# Fitting an antibody to an acidic patch on Prp

The surface this antibody covered on Prp, a bacterial ribosomal processing cysteine protease, had three parts: a helix bearing acidic side chains, a short loop with another acid, and a strand whose backbone was open to hydrogen bonding. Every structure and effect on binding described here came from computation, not experiment.

The target sequence: MTRVVYKKNHGHYFECTGHSNYDQNGKDLVCAAVSTLCCTLANSLMEKGIEPIAYEDGAVVIRTSEEDLETSTIFHTVMIGFDCLAEQYGDYIEIF

The starting antibody Fv: VH: QVQLVQSGAELKKPGSSVKVSCKASGYTPEVASINWVKQAPGQGLEWIGRIRIRLGTTHYNQDFKDKATLTVDKSTNTAYMELSSLRSEDTAVYYCARTWNNAFADWGQGTLVTVSS VL: DIQMTQSPSTLSASVGDRVTITCKASENIGRPLSWYQQKPGKAPKLLIYGASTLQTGVPSRFSGSGSGTDFTLTISSLQPDDFATYYCGQANLLPATFGQGTKVEVK

Co-folded model of the target and the binder:
Amino acid sequence: MTRVVYKKNHGHYFECTGHSNYDQNGKDLVCAAVSTLCCTLANSLMEKGIEPIAYEDGAVVIRTSEEDLETSTIFHTVMIGFDCLAEQYGDYIEIF
Amino acid sequence: QVQLVQSGAELKKPGSSVKVSCKASGYTPEVASINWVKQAPGQGLEWIGRIRIRLGTTHYNQDFKDKATLTVDKSTNTAYMELSSLRSEDTAVYYCARTWNNAFADWGQGTLVTVSS
Amino acid sequence: DIQMTQSPSTLSASVGDRVTITCKASENIGRPLSWYQQKPGKAPKLLIYGASTLQTGVPSRFSGSGSGTDFTLTISSLQPDDFATYYCGQANLLPATFGQGTKVEVK
């Protein structure tokens, strides 16, 4: 079960845990999609100088006090991706 | 458990409008989208449309695009459906429902809207 | 738009009977078909999603099968609590659509 947390309060907090590059049956679409969204979020923010607290297999954690439009747009765009996954694959991913 | 709590019953005159609310609450997880479903007396279920809470983007059943307007207040996790130019045919129970695994897993208790002169 | 056609529209049965309800989609929808139970004055309740997966808390006497266009809901041994109206539905290809319903009533 992939667990995603996103909170917006005087900045942004994002956490994604419980995902794996390895799942059974070679093509777990949810695992691949989660990894891509996390990678996209983390790297987009690092290009702006925002460093993740954790960025490793099974855990991505990002906190920032930045509230500018560009940073907020990056988080919101990626969170739409997670919303789509949760609607289709609610057995494998939940957003908190 | 996700809980969807709808506003109370409404008695309306033809030509008026009504706004039904659907507040998503519950422990976890967050609700990504809210669907609205009409059930006229003695009839089946008819999907009206869906709103995505994070963006406020909508998809309407073509039959309802000129009747229903879906909005959301993200700060309260509350979705709204406004029905305009009410007619007797709009008398129904209206449900909100959450999409989960391409199904409607959680339903509000329903809001009866009665349109009569 | 995907039309969902249920059979039968009304079904009379006794406690203990095996009940079968069918649902036919007007075009191939794959597997994302759901079944709902509705009692008078209550909201629909999800029973089965993905054609065959039981929702949490639904008794094991309920089962679903099918893919593509032809789907079946089965109640292996009807209980008094199972007299209700049943709907199939799909929400994968918008607009979401429902079957017309099957009322299961006391024989």
């Amino acid at each position: 079960m992939t667990r995603v947390v996103y909170k917006k309060n005087h900045g942004h907090y994002f956490e994604c845990t419980g995902h794996s590059n390895y799942d059974q049956n070679g093509k777990d679409l949810v695992c691949a999609a989660v990894s891509t969204l996390c990678c996209t979020l983390a790297n987009s923010l690092m290009e702006k100088g925002i460093e993740p607290i954790a960025y490793e297999d099974g855990a991505v954690v990002i906190r920032t006090s930045e509230e500018d439009l560009e940073t907020s747009t990056i988080f919101h765009t990626v969170m739409i991706g997670f919303d789509c996954l949760a609607e289709q694959y609610g057995d494998y991913i939940e957003i908190f | 458990q996700v809980q969807l709590v709808q506003s109370g019953a409404e008695l309306k005159k033809p030509g008026s409008s009504v706004k039904v609310s659907c507040k998503a609450s519950g422990y976890t997880p967050e609700v990504a989208s809210i669907n609205w479903v009409k059930q006229a007396p003695g009839q089946g279920l008819e999907w009206i449309g869906r709103i995505r809470i994070r963006l406020g983007t909508t998809h309407y059943n073509q039959d309802f695009k000129d009747k229903a307007t879906l909005t959301v207040d993200k700060s309260t996790n509350t979705a709204y459906m406004e029905l305009s130019s009410l007619r007797s045919e709009d008398t129904a129970v209206y449900y909100c429902a959450r999409t989960w695994n391409n199904a409607f897993a959680d339903w509000g208790q329903g809001t009866l809207v009665t349109v009569s002169s | 738009d995907i039309q969902m056609t249920q059979s039968p529209s009304t079904l009379s049965a006794s406690v203990g009977d095996r009940v079968t309800i069918t649902c036919k989609a007007s075009e191939n929808i794959g597997r994302p078909l759901s079944w709902y139970q509705q009692k008078p004055g209550k909201a629909p309740k999800l029973l089965i999603y993905g054609a065959s997966t039981l929702q949490t808390g639904v008794p094991s006497r309920f089962s679903g099968s099918g893919s593509g266009t032809d789907f079946t809901l089965t109640i292996s041994s009807l209980q008094p609590d199972d007299f209700a109206t049943y709907y199939c539905g799909q929400a994968n290809l918008l607009p979401a659509t429902f079957g017309q319903g099957t009322k299961v009533e006391v024989k």

Antibody residues carry H: or L: for the heavy or light chain and are numbered sequentially along each. Target residues have no prefix, so H76 is a target histidine. It shared the helix with D83 and E87, while G90 and D91 lay in the loop, and E94, I95 and F96 in the strand. Each mutant was made from, and compared with, the parent sequence, meaning the best design so far.

## H:E30S

With H:E30S, the antibody ended up with about the same predicted binding as before. This CDR-H1 glutamate had formed a backbone-to-backbone hydrogen bond with I95 and rested against F96. Serine lost the F96 contact but kept the bond, which may explain the tolerance. The parent sequence stayed unchanged.

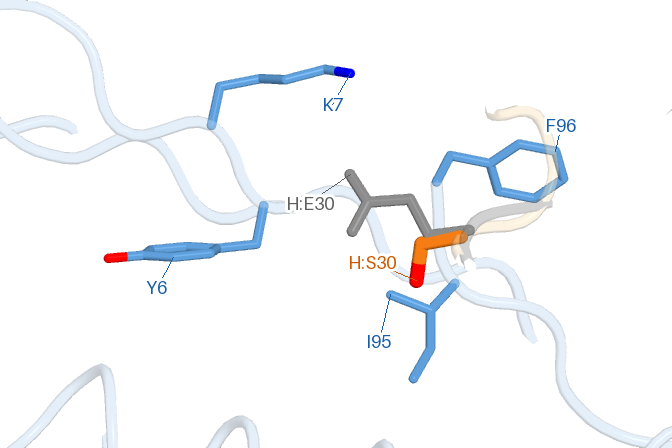
H:E30S near Y6, K7, I95 and F96, with the old side chain in gray, the new one in orange and target residues in blue. Dashes in these pictures mark polar contacts in a single prediction; the description keeps to bonds found in a majority of the models.

## H:S33L + L:Y49F

The mutant H:S33L + L:Y49F showed a large loss of predicted affinity. H:S33 in CDR-H1 had hydrogen-bonded to E87, and the framework residue L:Y49 to D91. Each substitution removed a hydroxyl facing an acid, but the complex could not be modelled reliably, and the blame could not be divided between them.

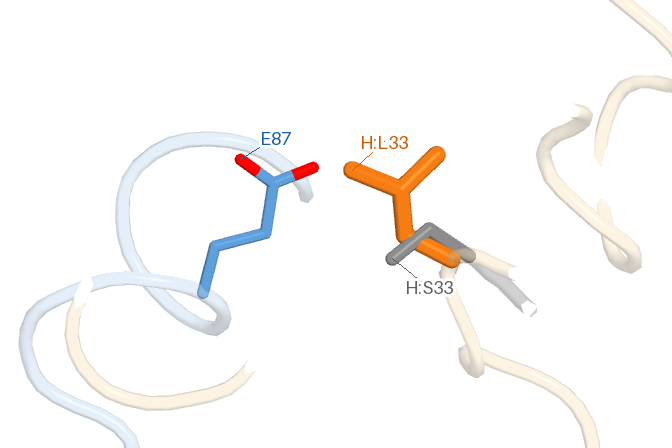
H:S33L beside the target's E87.

## H:S33H

H:S33H greatly weakened predicted binding. Serine had offered E87 a hydrogen bond from a very small side chain. Histidine can also donate one, so its bulk was a plausible problem, though no dependable structure emerged to confirm that.

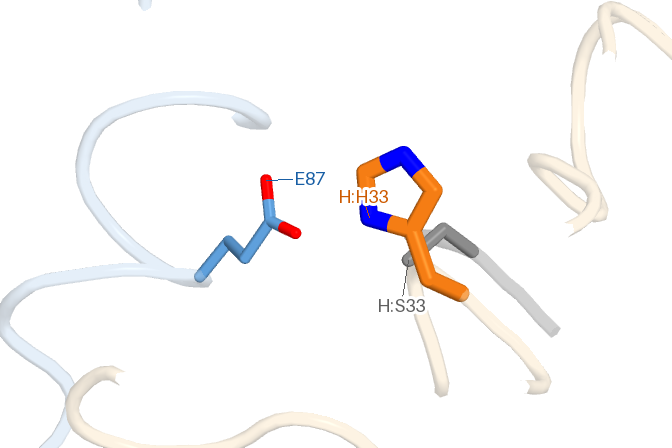
H:S33H with the target's E87.

## H:N101Y

What H:N101Y did was sharply reduce predicted binding. This CDR-H3 asparagine had hydrogen-bonded to the backbones of E87, G90 and D91, and to the D91 side chain. The mutant's placement was uncertain, but a large aromatic ring probably could not copy the fit of a compact amide against the loop.

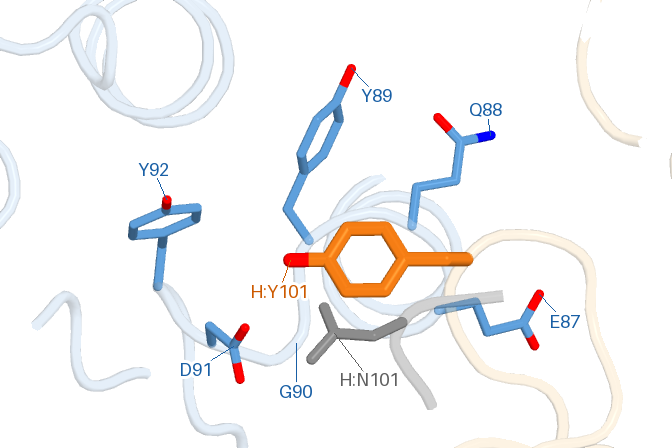
H:N101Y alongside the target stretch from E87 to Y92.

## H:R54K

Under H:R54K, predicted binding was far worse. The CDR-H2 arginine had lain against M79 and D83 and formed a salt bridge with the latter. Lysine kept the charge yet yielded no trustworthy binding geometry, suggesting that arginine's reach or its broad, flat guanidinium group mattered too.

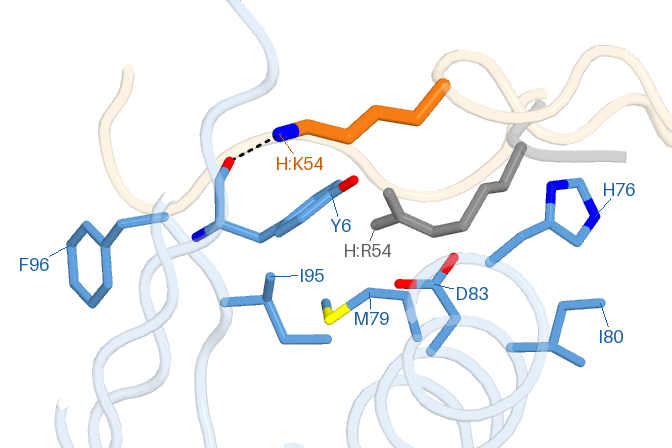
H:R54K among target residues including M79, I80 and D83.

## H:A32I + H:L55H

As for H:A32I + H:L55H, the antibody ended up binding better in the prediction. In CDR-H1, isoleucine kept alanine's contacts with D83 and E87 and also reached I95. In CDR-H2, histidine preserved leucine's contact with I80 while touching and hydrogen-bonding to H76. Elsewhere, H:T99 came up against E87.

Either the fuller packing or the new polar contact could have accounted for the gain. Both substitutions entered the parent sequence.

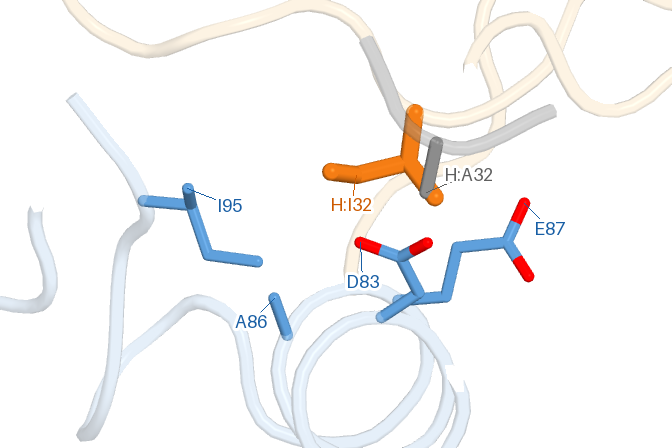
H:A32I with D83, A86, E87 and I95 of the target.

## H:S33H on the updated parent sequence

The H:S33H mutant again suffered a large loss of predicted affinity. Serine had still been hydrogen-bonded to E87, and the histidine version could not be placed on the target with any certainty. The new isoleucine next door had apparently done nothing to accommodate a ring here.

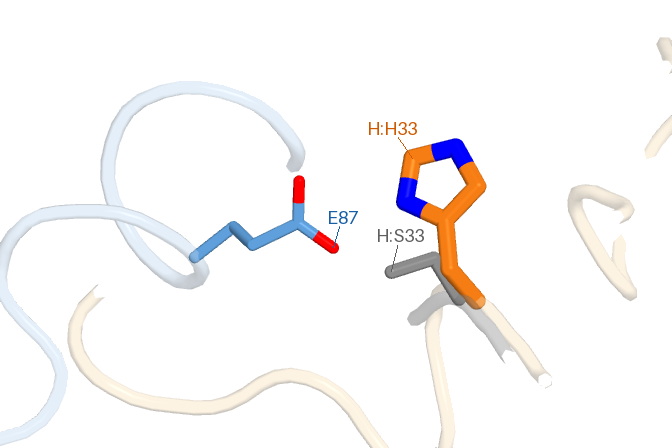
H:S33H and the target's E87, in the updated background.

## H:T99V

H:T99V improved predicted binding. Threonine and valine are nearly the same shape, and both touched E87 from CDR-H3, but the mutant also gained a salt bridge between H:R50 and E87. Trading a hydroxyl for a methyl may have altered the surroundings of that glutamate favorably. The valine was carried forward.

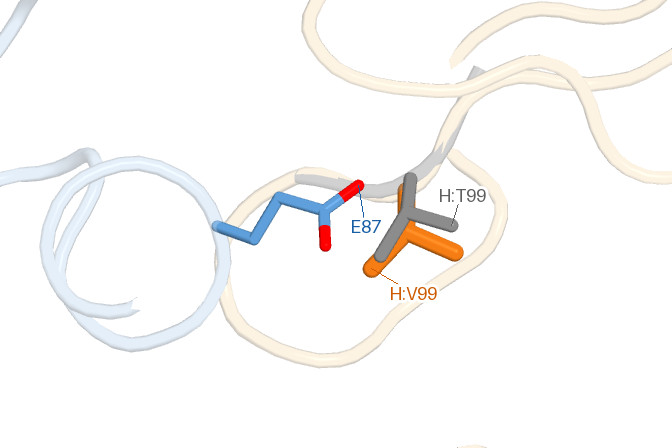
H:T99V next to the target's E87.

## H:P29A

What H:P29A did was boost predicted binding. By this stage the CDR-H1 proline contacted both E94 and F96, and alanine did the same. Meanwhile, H:T28 lost touch with F96 and the H:R50 salt bridge to E87 disappeared, so the contacts did not explain the gain. The alanine joined the parent sequence.

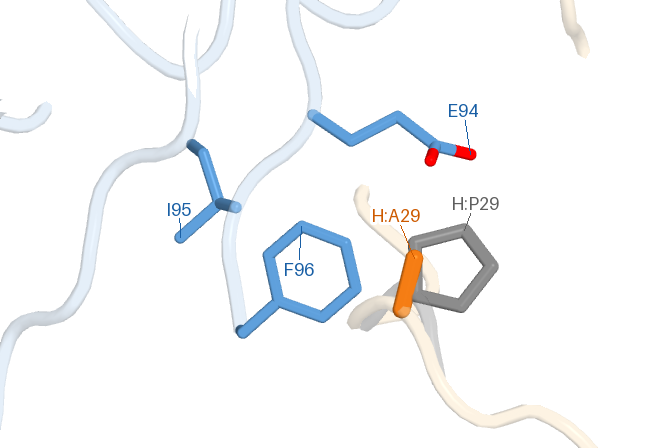
H:P29A by the target's E94, I95 and F96.

## H:E30S revisited

Under H:E30S, predicted binding was worse this time. Glutamate had held the backbone bond to I95 and leaned on I95 and F96, whereas serine made no lasting contact. H:A29 also left E94, and although H:Y27 picked up E94 and F96, that did not compensate.

One possible reading is that, without its proline, the loop depended more on the glutamate to stay aligned with the strand. H:E30 was retained.

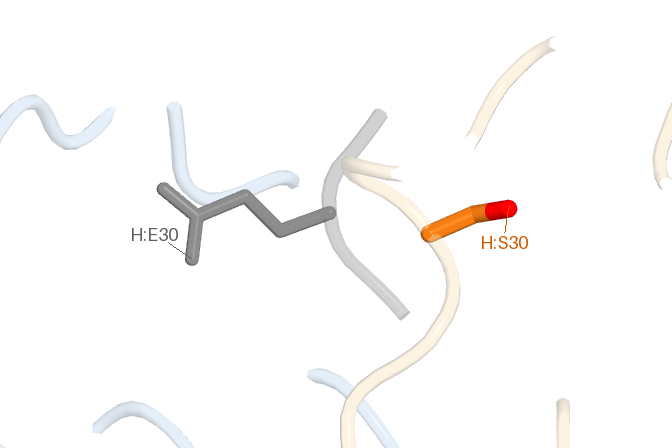
H:E30S with the old binder laid onto the new pose, and no target residue near enough to draw.

## H:W100L

With H:W100L, the antibody was predicted to bind about as well as before. The CDR-H3 tryptophan had covered G90 and D91, while leucine met only G90. The large ring therefore seemed to add little, but with no clear gain from replacing it, tryptophan stayed.

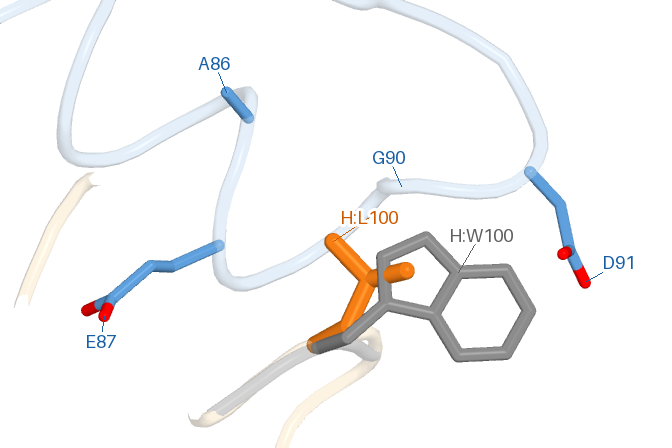
H:W100L near the target's A86, E87, G90 and D91.

## H:S33H + H:W100L

The mutant H:S33H + H:W100L lost predicted affinity. Histidine kept serine's hydrogen bond to E87 and pressed against that residue, but H:R52 switched its salt bridge from E87 to D83, and H:I32 lost A86. Leucine only grazed A86, E87 and G90, where tryptophan had rested on G90 and D91.

Since H:W100L alone had been about neutral, histidine was the likelier cause, perhaps by crowding the groups around E87. Neither substitution was kept.

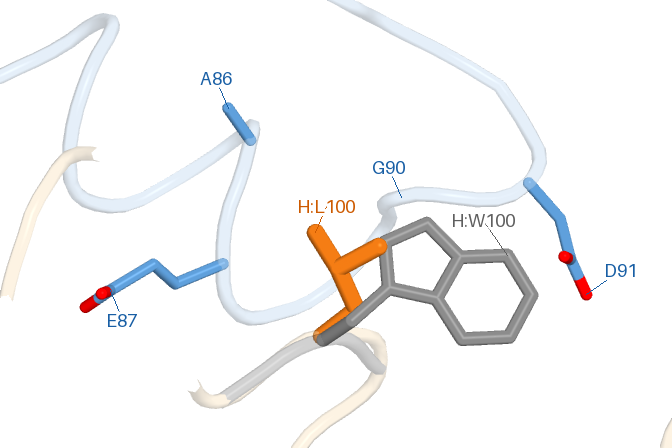
H:W100L in the double mutant, with A86, E87, G90 and D91.

## H:H55D

H:H55D severely weakened predicted binding. The histidine had sat against H76 and hydrogen-bonded to it, and the aspartate mutant gave no reliable model of the complex. A shorter side chain may have missed H76, and its negative charge was probably unwelcome near a helix carrying D83 and E87.

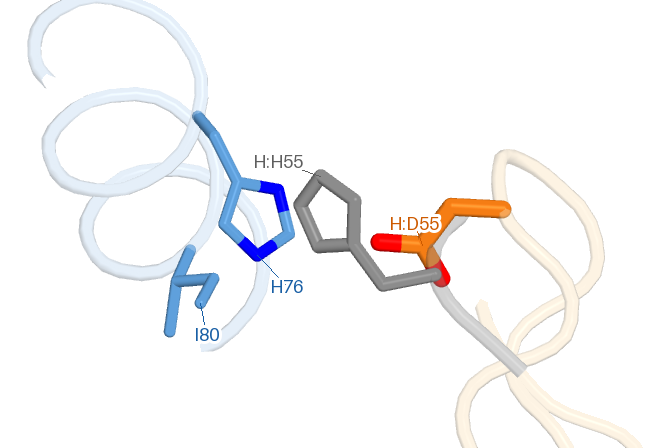
H:H55D with the target's H76 and I80.

## L:Y49H

What L:Y49H did, basically, was leave predicted binding as it was. Tyrosine had both touched and hydrogen-bonded to D91, while histidine merely brushed it. That particular hydrogen bond thus appeared dispensable, at least with another polar ring in place. The parent sequence kept tyrosine.

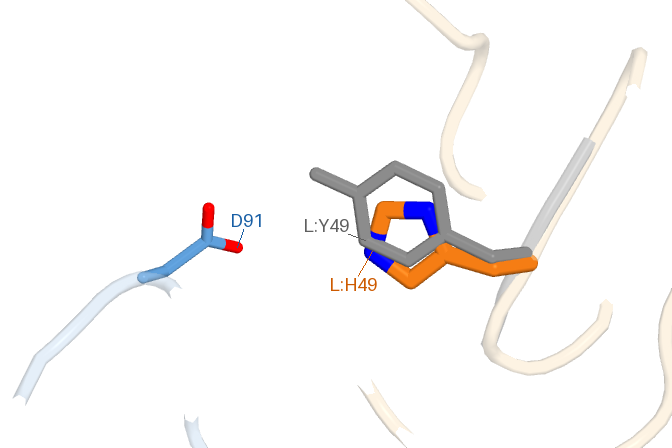
L:Y49H beside the target's D91.

## H:I32S

Under H:I32S, modelled binding was far worse. Isoleucine had fitted against D83, A86 and E87. Serine still met both acids and even added a hydrogen bond to E87, but it lost A86, and H:V99 parted from E87. Nonpolar bulk against the helix seemed to be worth more here than an extra polar contact.

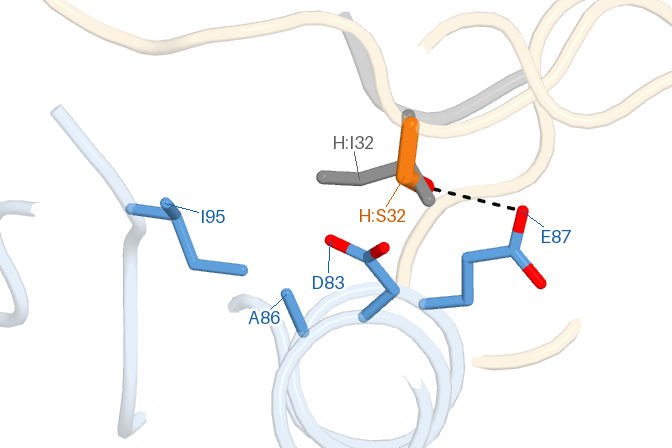
H:I32S among the target's D83, A86, E87 and I95.

## L:Y49F

As for L:Y49F alone, the antibody ended up with much poorer predicted binding. Phenylalanine gave up tyrosine's hold on D91 and found no stable replacement. H:N101 also lost its packing against G90 and its hydrogen bond to the D91 backbone.

Given that histidine had been tolerated, the likely trouble was a wholly nonpolar ring beside this polar network. The substitution was dropped.

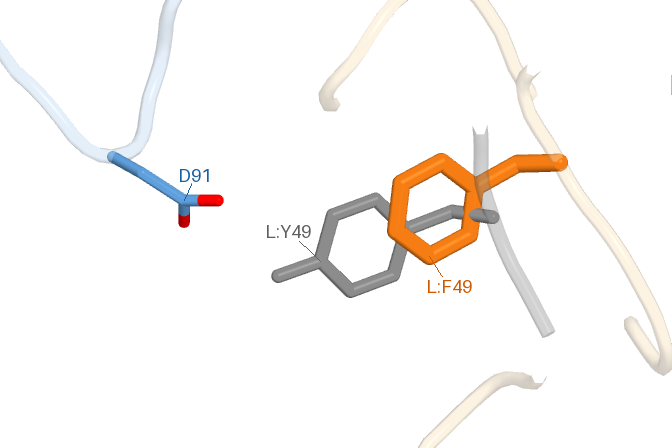
L:Y49F with the target's D91.

## H:N101Y revisited

The H:N101Y mutant once more showed a large loss of predicted affinity. Tyrosine kept the backbone bond to E87 and hydrogen bonds to D91, and it lay against Q88, Y89 and D91. However, asparagine's hydrogen bond and close fit to G90 vanished, H:N102 left Q88, and H:E30 no longer nestled against I95 and F96. Making room for the ring seemed to disturb the interface as far away as the strand.

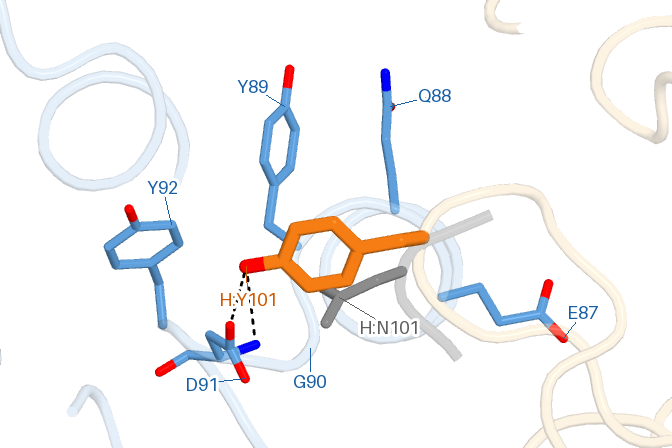
H:N101Y in the later background, with target residues E87 through Y92.

## The resulting design

The best design combined H:P29A + H:A32I + H:L55H + H:T99V. It was predicted to bind far better than the starting antibody, and its interface was modelled with confidence.

Its sequence: VH: QVQLVQSGAELKKPGSSVKVSCKASGYTAEVISINWVKQAPGQGLEWIGRIRIRHGTTHYNQDFKDKATLTVDKSTNTAYMELSSLRSEDTAVYYCARVWNNAFADWGQGTLVTVSS VL: DIQMTQSPSTLSASVGDRVTITCKASENIGRPLSWYQQKPGKAPKLLIYGASTLQTGVPSRFSGSGSGTDFTLTISSLQPDDFATYYCGQANLLPATFGQGTKVEVK

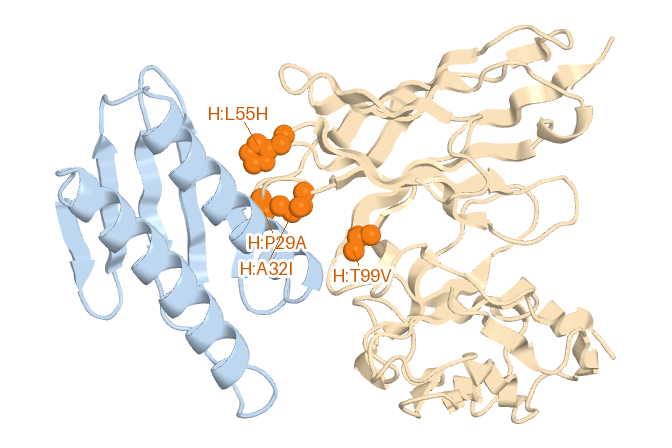
The whole final complex, with the target in pale blue, the antibody in pale orange and side chains that differ from the start as orange spheres.

## What Prp wants from a binder

Along the helix, the predictions favored arginines at H:R52 and H:R54 paired with E87 and D83, although only H:R54 was tested directly. They also favored a small hydrogen-bonding residue at H:S33 and nonpolar side chains at H:I32 and H:V99. Histidine at H:H55 suited the target's H76, though its advantage over leucine was never isolated.

At the loop, they favored the compact amide of H:N101 against G90 and D91, supported by a polar ring, tyrosine or histidine, at L:Y49. H:W100 could shrink to leucine. Along the strand, alanine was preferred to proline at H:A29, with H:E30 retained to keep the backbone bond to I95.

The changes to avoid, by these predictions, were bulk at H:S33 or H:N101, lysine at H:R54, aspartate at H:H55, serine at H:I32 and phenylalanine at L:Y49. Serine at H:E30 joined them only after other positions had changed, so a tolerated substitution is worth rechecking whenever its neighbors are replaced.